# Recognition of a Helical Bundle by a Nanobody: A Case Study in Single Side Chains

The surface covered by this binder is the flank of a helical bundle, where a few hydrophobic side chains lie among acids, amides and lysines. The target is a four-helix bundle protein from Bacteroidota, and the chain shown may be one domain of it. The binder is a nanobody, a single antibody domain that makes contact through three loops (CDR1, CDR2 and CDR3) and part of its framework. Structures and outcomes alike are computed by a prediction model, not measured, and may not reflect real binding.

Residues are numbered sequentially along each chain, not by an antibody scheme.

Target: MYTYNFEKLEIWQLSKNLTVMIYNTTKDFPDSEKFGITNQLRRAAVSIPTNIAEGVNKTSEKERSRYLQIAYGSSMEVISLLLISNELNYIYSEDLEKCRIIINEISNKINAYNRKLNTHSKS

Starting binder: EVQLVESGGGQVETGGSLRLSCQASGSTSSILLMAWFRQRPGKEREFVATILSDSGSTTYGSSVKGRFTISRDNAKSTVYLQMNSLKPEDTAVYYCYALLKKPESWGQGTQVTVSS

Here is the predicted structure of the unmutated complex.
């Protein structure tokens, strides 16, 4: 049985959990949002773990950073749409805060990764 | 599969300190992060602090930063919240939270009361 390297990464596990939380949370959104904010949230959420998985398989530092930046952008899209969803009363603040702490940790890990790469390239 | 038990709550004067504990049991290797949330009277549950299982990286809510410290003892599968310089607005039920590779887990909560 083969486990891909990205499956072992904490950042991928966090982003996978976020994606599942988004799908579960949006189940209760109004049907009128099926092709609106529900669709946009789910698309943005899925983009995070998929770009992390793709990026960590690259041998080029430049390519890895590019995919991680796409994942970072998708995580910002998710939090933006969640804040809007909360203002629309589609989600409770508790669910927003759970997602927020996960997104913050994903962001911190991407930033830490980039700092380590810059340190190695400058040393 | 993960059970969380909080302890260490109680009553303390303004400016005082308390240390909360959260002991995890069960499939603790599945934990990605642990966190503290709190629910003040009449308010929704709000984020307090988090610690990542692998890296040990910590993050704090703006209202507690500089006063509260989250830490862990891996040998005891326990996470702590050291609360210093307590204020009446810190009065809340404090909940332990664990994000797992599967669904999340919550503790039962421990009451903290800060008197004037």
């Amino acid at each position: 049985m083969y486990t891909y390297n990205f499956e072992k990464l904490e950042i991928w596990q966090l982003s996978k959990n976020l994606t599942v939380m988004i799908y579960n949370t949006t189940k209760d959104f109004p049907d009128s949002e099926k092709f609106g904010i529900t669709n946009q949230l789910r698309r943005a959420a899925v983009s995070i773990p998929t770009n992390i998985a793709e990026g960590v398989n690259k041998t080029s530092e430049k390519e890895r950073s590019r995919y991680l930046q796409i994942a970072y952008g998708s995580s910002m899209e998710v939090i933006s749409l969640l804040l809007i969803s909360n203002e629309l009363n589609y989600i409770y603040s508790e669910d927003l805060e759970k997602c927020r702490i996960i997104i913050n940790e994903i962001s911190n890990k991407i930033n830490a990764y980039n700092r380590k790469l810059n340190t190695h390239s400058k040393s | 599969e993960v059970q969380l038990v909080e302890s260490g709550g109680g009553q303390v004067e303004t400016g005082g300190s308390l240390r909360l504990s959260c002991q995890a049991s069960g499939s603790t290797s599945s934990i990605l992060l642990m966190a503290w949330f709190r629910q003040r009277p009449g308010k929704e549950r709000e984020f307090v602090a988090t610690i990542l299982s692998d890296s040990g990286s910590t993050t704090y809510g703006s209202s507690v930063k500089g006063r509260f410290t989250i830490s862990r003892d891996n040998a005891k599968s326990t996470v702590y919240l050291q609360m210093n310089s307590l204020k009446p607005e810190d009065t809340a039920v404090y909940y332990c939270y664990a994000l797992l590779k599967k669904p999340e887990s919550w503790g039962q909560g421990t009451q903290v009361t800060v008197s004037s």

On the target, I101 and I102 form a hydrophobic patch, with N17 beside it, E10, Q13 and E105 to one side, and E94 and K98 to the other. In the starting binder, L32 of CDR1 lies against target Q13. From CDR2, L52 touches target E10 and E105, D54 hydrogen-bonds to E10 through its backbone, and T59 hydrogen-bonds to E105. From CDR3, L99 covers target N17 and I102, K101 meets Q13 and K16, and E104 forms a salt bridge with K98. The framework adds F37 and F47 against target I101, W106 against K98, a salt bridge from R45 to E94, and hydrogen bonds from E44 to S93.

Each mutant below is compared with the parent, the best design up to that point.

## L52V and D54Y

Record for L52V with D54Y, both in CDR2. Predicted outcome: no change in affinity, so the parent stands. In the parent, L52 touches target E10 and E105, while D54 places a negative charge near the like charge of E10. V52 keeps only E105. Y54 spreads over target E10, E105 and K109 and hydrogen-bonds to E105, but gives up the backbone hydrogen bond to E10. Gains and losses may offset each other.

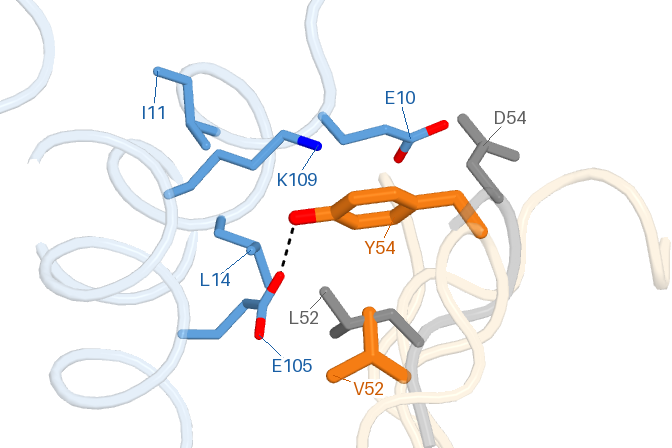
Close-up of L52V and D54Y, with the old side chains in gray, the new ones in orange and target residues E10, I11, L14, E105 and K109 in blue. These views use one predicted model apiece and draw its polar contacts as dashes; a bond that most other predictions lack is treated as absent in the text.

## D54Y

Once D54Y is introduced alone, the nanobody is predicted to become neither a tighter nor a weaker binder, and the parent is kept. Y54 still lies against target E10, now without a like charge, but the backbone hydrogen bond is gone. In CDR3, K101 also loses its contact with target Q13. Relief from repulsion may be paid for by these losses.

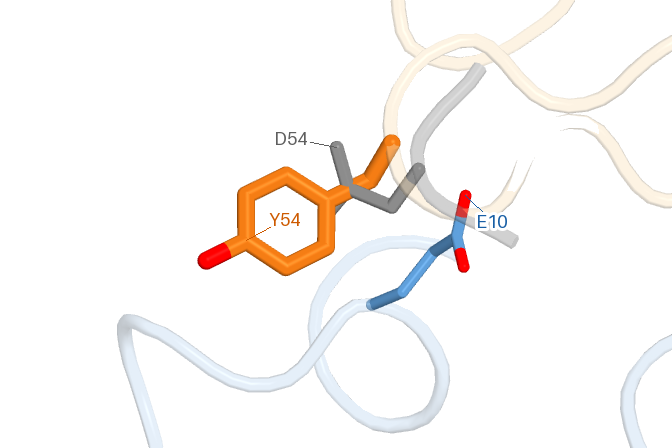
Close-up of D54Y beside target residue E10.

## Y97I

The Y97I mutant's engagement with the target likely remains steady, and the parent is unchanged. Residue 97 opens CDR3 and, in this parent, only grazes target K98; isoleucine does the same. Elsewhere W106 gains a contact with target E94 while L99 loses N17. Both side chains are largely hydrophobic, which may be why the exchange is tolerated.

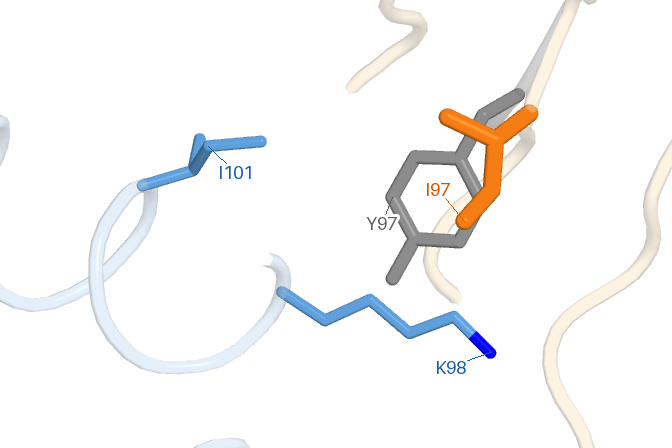
Close-up of Y97I, with target residues K98 and I101.

## L99V

Record for L99V, in the middle of CDR3. Predicted outcome: no change in affinity, so the mutation is not carried forward. Leucine and valine both cover target N17 and I102, and E44 picks up a hydrogen bond to the backbone of E94. Valine is smaller but equally nonpolar, so it probably serves the same purpose here.

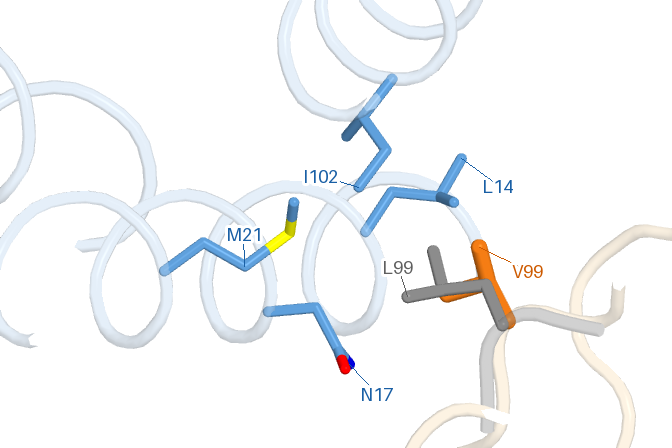
Close-up of L99V, with target residues L14, N17, M21 and I102.

## P103G

Once P103G is introduced, the nanobody is predicted to become a much tighter binder, and the mutant becomes the new parent. Residue 103 lies late in CDR3, next to E104. Proline has no steady contact with the target, and glycine merely brushes N17, so direct contact does not account for so large an effect. W106 does gain a contact with target E94. Glycine frees a backbone that proline restrains, and the loop may settle better as a result; this is an inference, not something the contacts show.

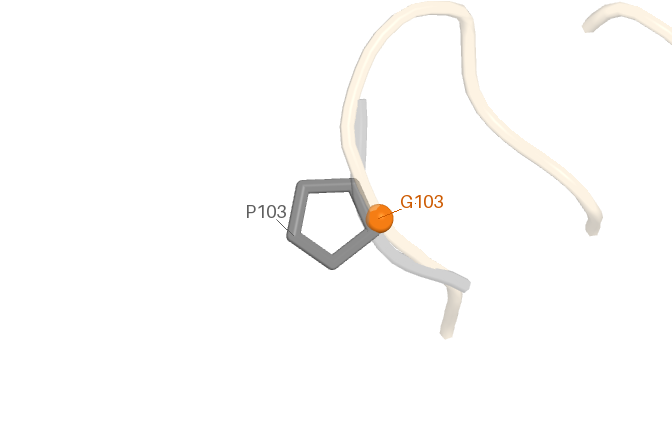
Close-up of P103G, where no target residue is close enough to be drawn.

## L100A

The L100A mutant's engagement with the target likely remains steady, and the parent stays in place. L100 of CDR3 only skims target N17, and so does the smaller alanine. Around it, L32 gains L14 and F37 gains K98, while L52 loses E10, T59 loses its hydrogen bond to E105 and W106 loses K98. With so little contact at residue 100 itself, its size probably matters little.

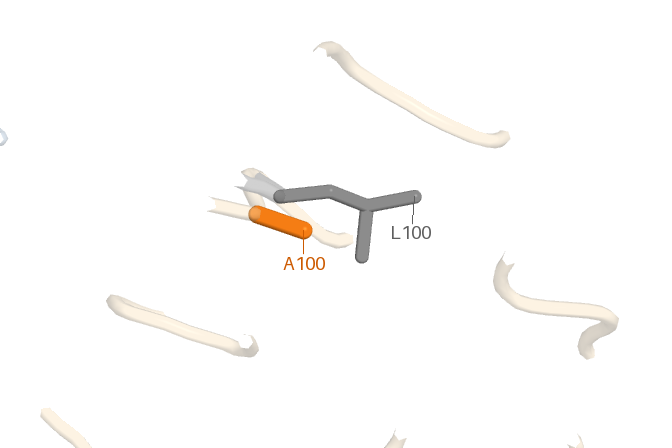
Close-up of L100A, where no target residue is close enough to be drawn.

## D54H and G103T

Record for D54H with G103T, one in CDR2 and one in CDR3. Predicted outcome: loss of affinity, and the parent is retained. D54 rests on target E10 and hydrogen-bonds to it through its backbone; H54 only grazes that residue. At 103, threonine loses even the light touch on N17 that glycine had. Either change could contribute, and this mutant cannot separate them.

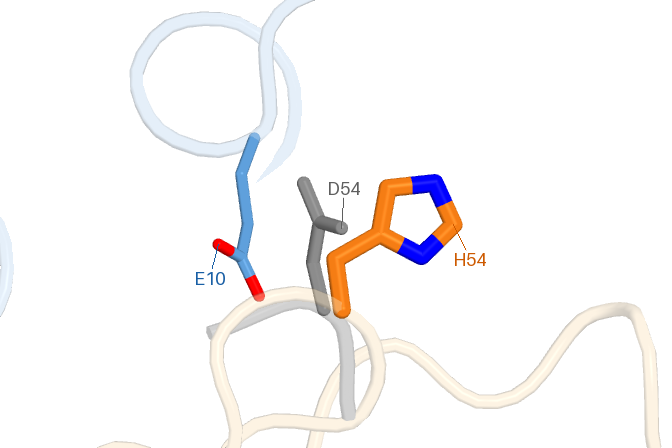
Close-up of D54H beside target residue E10.

## L32E

Once L32E is introduced, the nanobody is predicted to become a weaker binder, so leucine stays. Both L32 and E32, in CDR1, lie against target Q13, so the listed contacts do not explain the loss. One plausible reason is that glutamate brings a negative charge to a side of the target that already carries E10.

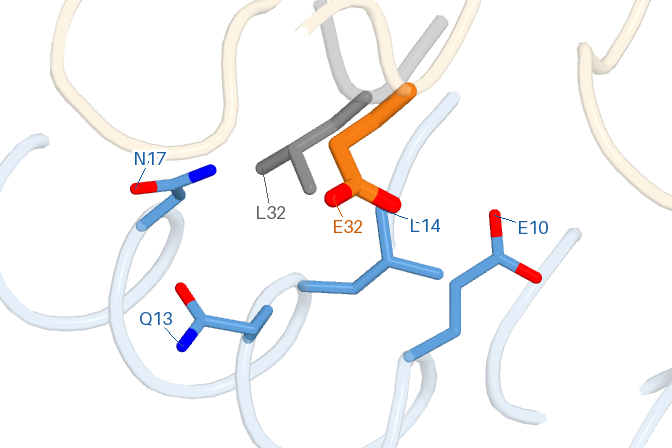
Close-up of L32E, with target residues E10, Q13, L14 and N17.

## Y97D

The Y97D mutant's engagement with the target likely fades, and by a wide margin; the parent is kept. In this parent, Y97 lies fully against target K98. With aspartate the model no longer settles on a dependable placement of the binder, so the mutant's contacts cannot be read. Opposite charges on D97 and K98 might have seemed favorable. Since Y97I is neutral in an earlier background, the position may need hydrophobic bulk more than charge.

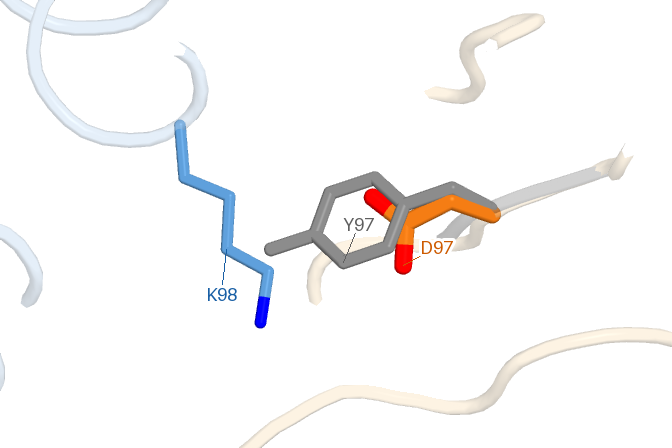
Close-up of Y97D, laid onto the earlier design's pose, with target residue K98.

## L33F and L100I

Record for L33F in CDR1 with L100I in CDR3. Predicted outcome: gain of affinity, and the double mutant becomes the new parent. L33 barely reaches target L14 and I101, whereas F33 lies firmly against I101 and I102. I100 skims N17 just as leucine did. Nearby, L32 gains L14, F37 gains E94 and D54 gains a salt bridge with K109, while L52 loses E10 and T59 loses its hydrogen bond to E105. The larger aromatic ring on the isoleucine patch is a likely contributor, but the pair arrived together and the credit stays shared.

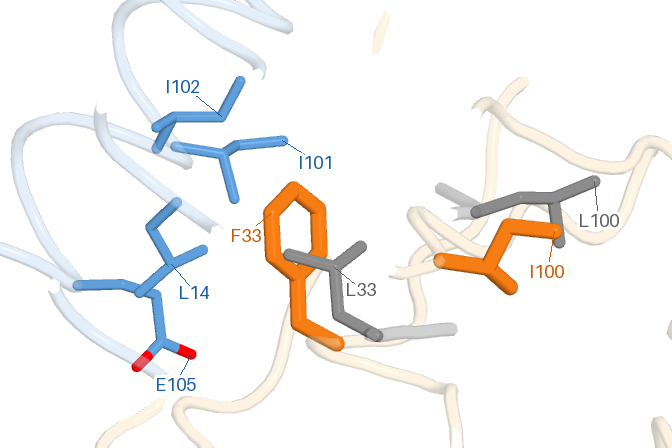
Close-up of L33F and L100I, with target residues L14, I101, I102 and E105.

## G103A

Once G103A is introduced, the nanobody is predicted to become a weaker binder, and glycine remains in the parent. Both residues only brush target N17, so contact again says little. Alanine adds just a methyl group, but it also narrows the backbone's freedom, which may be what this stretch of CDR3 tolerates poorly.

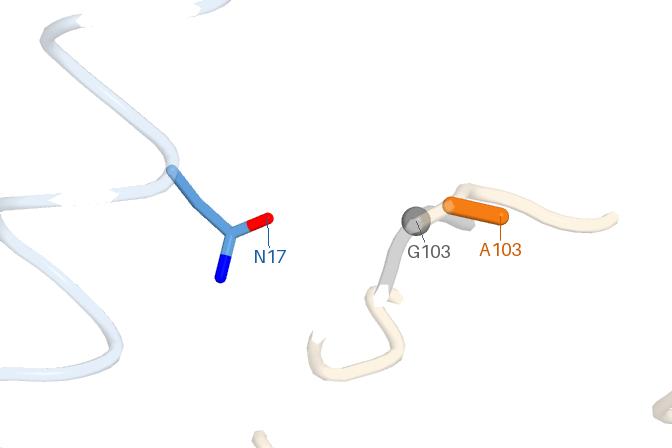
Close-up of G103A beside target residue N17.

## L99E

The L99E mutant's engagement with the target likely remains steady, and the parent is unchanged. L99 covers target N17 and I102. E99 gives up the isoleucine but stays against N17 and adds a hydrogen bond to it. A polar contact may be standing in for a hydrophobic one at this spot.

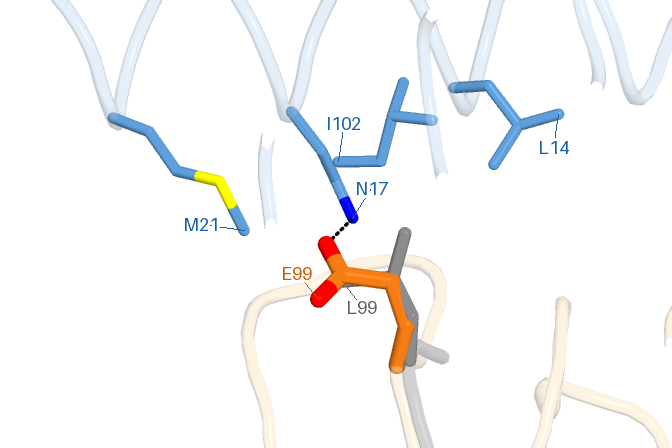
Close-up of L99E, with target residues L14, N17, M21 and I102.

## F33I and E104R

Record for F33I with E104R. Predicted outcome: a large loss of affinity, so neither mutation is carried forward. I33 keeps target I102 but drops I101. R104 reverses the charge that paired with K98, and the whole binder shifts to a different pose in which the arginine forms salt bridges with target E10 and E105 and sits near the like charge of K109. Losing the pairing with K98 may help unseat the original pose, though the two mutations cannot be told apart.

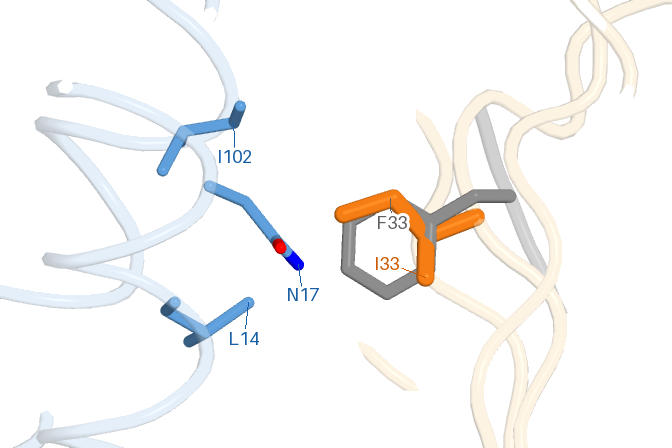
Close-up of F33I, with the old binder laid onto the new pose and target residues L14, N17 and I102.

## I100F

Once I100F is introduced, the nanobody is predicted to become neither a tighter nor a weaker binder, and isoleucine stays. Both side chains only skim target N17. The added aromatic bulk finds no new partner on the target, which fits the flat result.

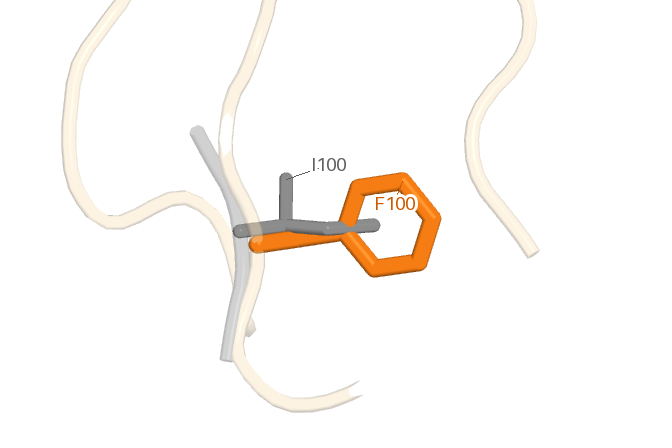
Close-up of I100F, where no target residue is close enough to be drawn.

## L52A

The L52A mutant's engagement with the target likely remains steady, and the parent is kept. L52 of CDR2 lies against target E105, while A52 scarcely reaches it. Leucine's contact here is with a charged residue, so trimming it may cost little.

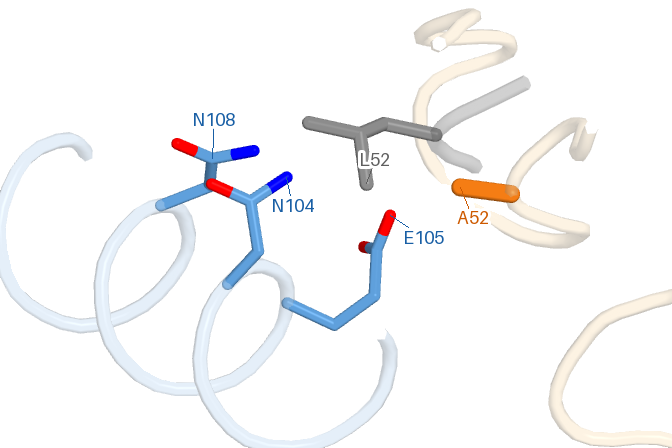
Close-up of L52A, with target residues N104, E105 and N108.

## E104L

Record for E104L. Predicted outcome: a large loss of affinity, and the parent stands. E104 holds a salt bridge with target K98. Leucine carries no charge and cannot replace it, and the model finds no placement it can trust for the mutant. With a single mutation made, the loss belongs to this position, and the missing charge is its likeliest cause.

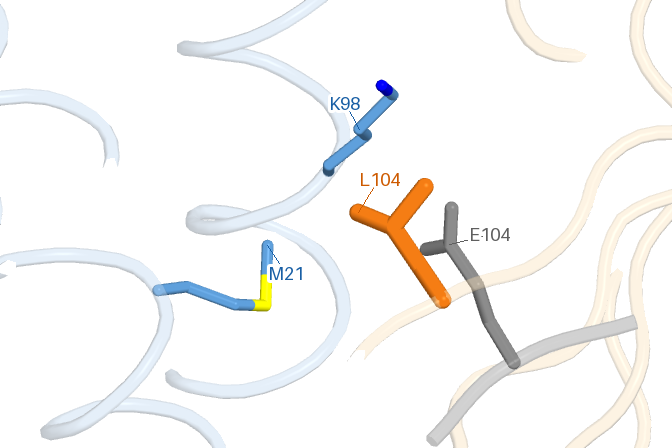
Close-up of E104L, with target residues M21 and K98.

## L52F

Once L52F is introduced, the nanobody is predicted to become a tighter binder, and the mutant is the new parent. L52 touches only target E105; F52 keeps it and adds L14 and I101. S55 also gains a hydrogen bond to E105, and L99 gains M21. The larger, aromatic side chain probably gains by covering hydrophobic surface that leucine leaves open.

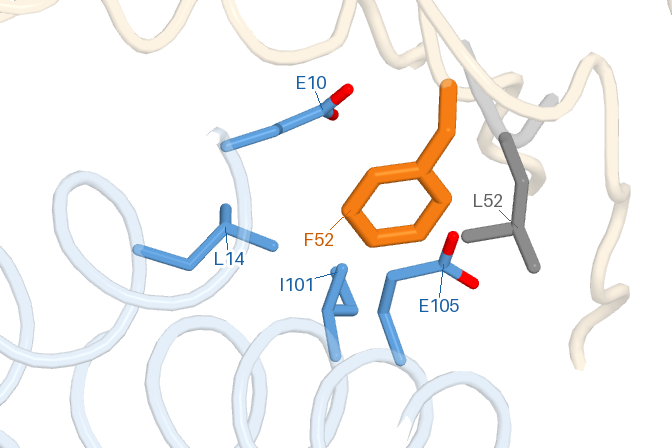
Close-up of L52F, with the old binder laid onto the new pose and target residues E10, L14, I101 and E105.

## L32I and E104D

The L32I and E104D double mutant's engagement with the target likely fades, so the parent is retained. L32 lies against target Q13 and L14, but I32 only grazes L14 and N17. D104 preserves the salt bridge with K98 on a shorter side chain. Contacts also disappear between F52 and L14, L99 and N17, and K101 and Q13. The weaker packing may matter, but the share of each mutation is unknown.

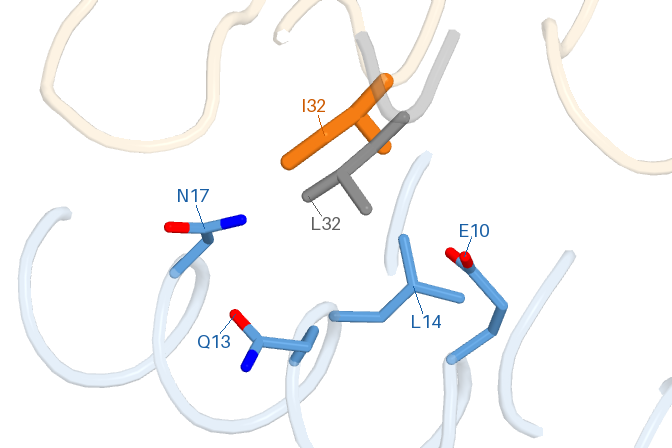
Close-up of L32I, with target residues E10, Q13, L14 and N17.

## F52M and L99G

Record for F52M with L99G. Predicted outcome: no change in affinity, and the parent is kept. M52 holds target L14 and E105 but loses I101. G99 gives up the contacts of L99 with N17, M21 and I102. In partial exchange, L32 gains N17 and I100 gains a backbone hydrogen bond to N17, while K101 loses its own. Methionine is also large and hydrophobic, which may help preserve the balance.

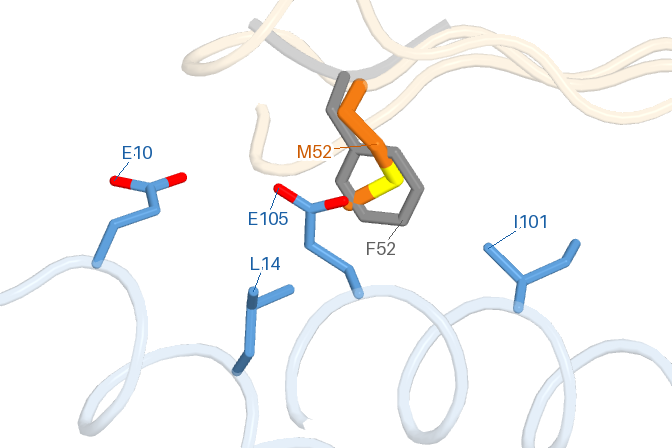
Close-up of F52M, with target residues E10, L14, I101 and E105.

## The resulting binder

The best design is the parent carrying P103G, L33F, L100I and L52F. It is predicted to bind far more tightly than the starting binder, with a confidently modelled interface.

Best binder: EVQLVESGGGQVETGGSLRLSCQASGSTSSILFMAWFRQRPGKEREFVATIFSDSGSTTYGSSVKGRFTISRDNAKSTVYLQMNSLKPEDTAVYYCYALIKKGESWGQGTQVTVSS

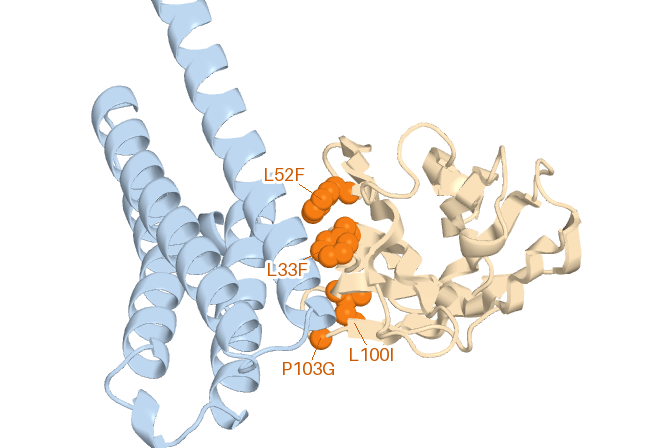
The whole final complex, with the target in pale blue, the binder in pale orange and the side chains that differ from the start as orange spheres.

## What this target wants from a binder

The predictions favor a hydrophobic center held between charged edges. At the center, target L14, I101 and I102 suit large nonpolar side chains. Phenylalanine at binder position 52 is favored over leucine, while smaller residues there bring no gain. Phenylalanine at 33 is also favored, though it arrived with L100I and was never isolated.

At the edge, binder E104 faces target K98, and an acid belongs there: leucine alone is heavily disfavored. Arginine with F33I also fares far worse, and aspartate with L32I fares worse despite keeping the salt bridge. R45 makes the matching pair with target E94, although no mutation tests it.

Position 103 wants glycine. Proline and alanine are both disfavored against it, probably for reasons within the loop and not at the contact surface. At 97, a hydrophobic side chain is preferred and aspartate is to be avoided. At 32, leucine is the safer choice and glutamate is disfavored.

Other positions are more forgiving. Position 100 accepts alanine or phenylalanine without predicted change, and position 99 accepts valine or glutamate. At 54, tyrosine is tolerated, while histidine has been seen only beside G103T, in a weaker mutant. Effort is therefore better spent on filling the hydrophobic center, keeping the acid opposite K98 and leaving glycine at 103.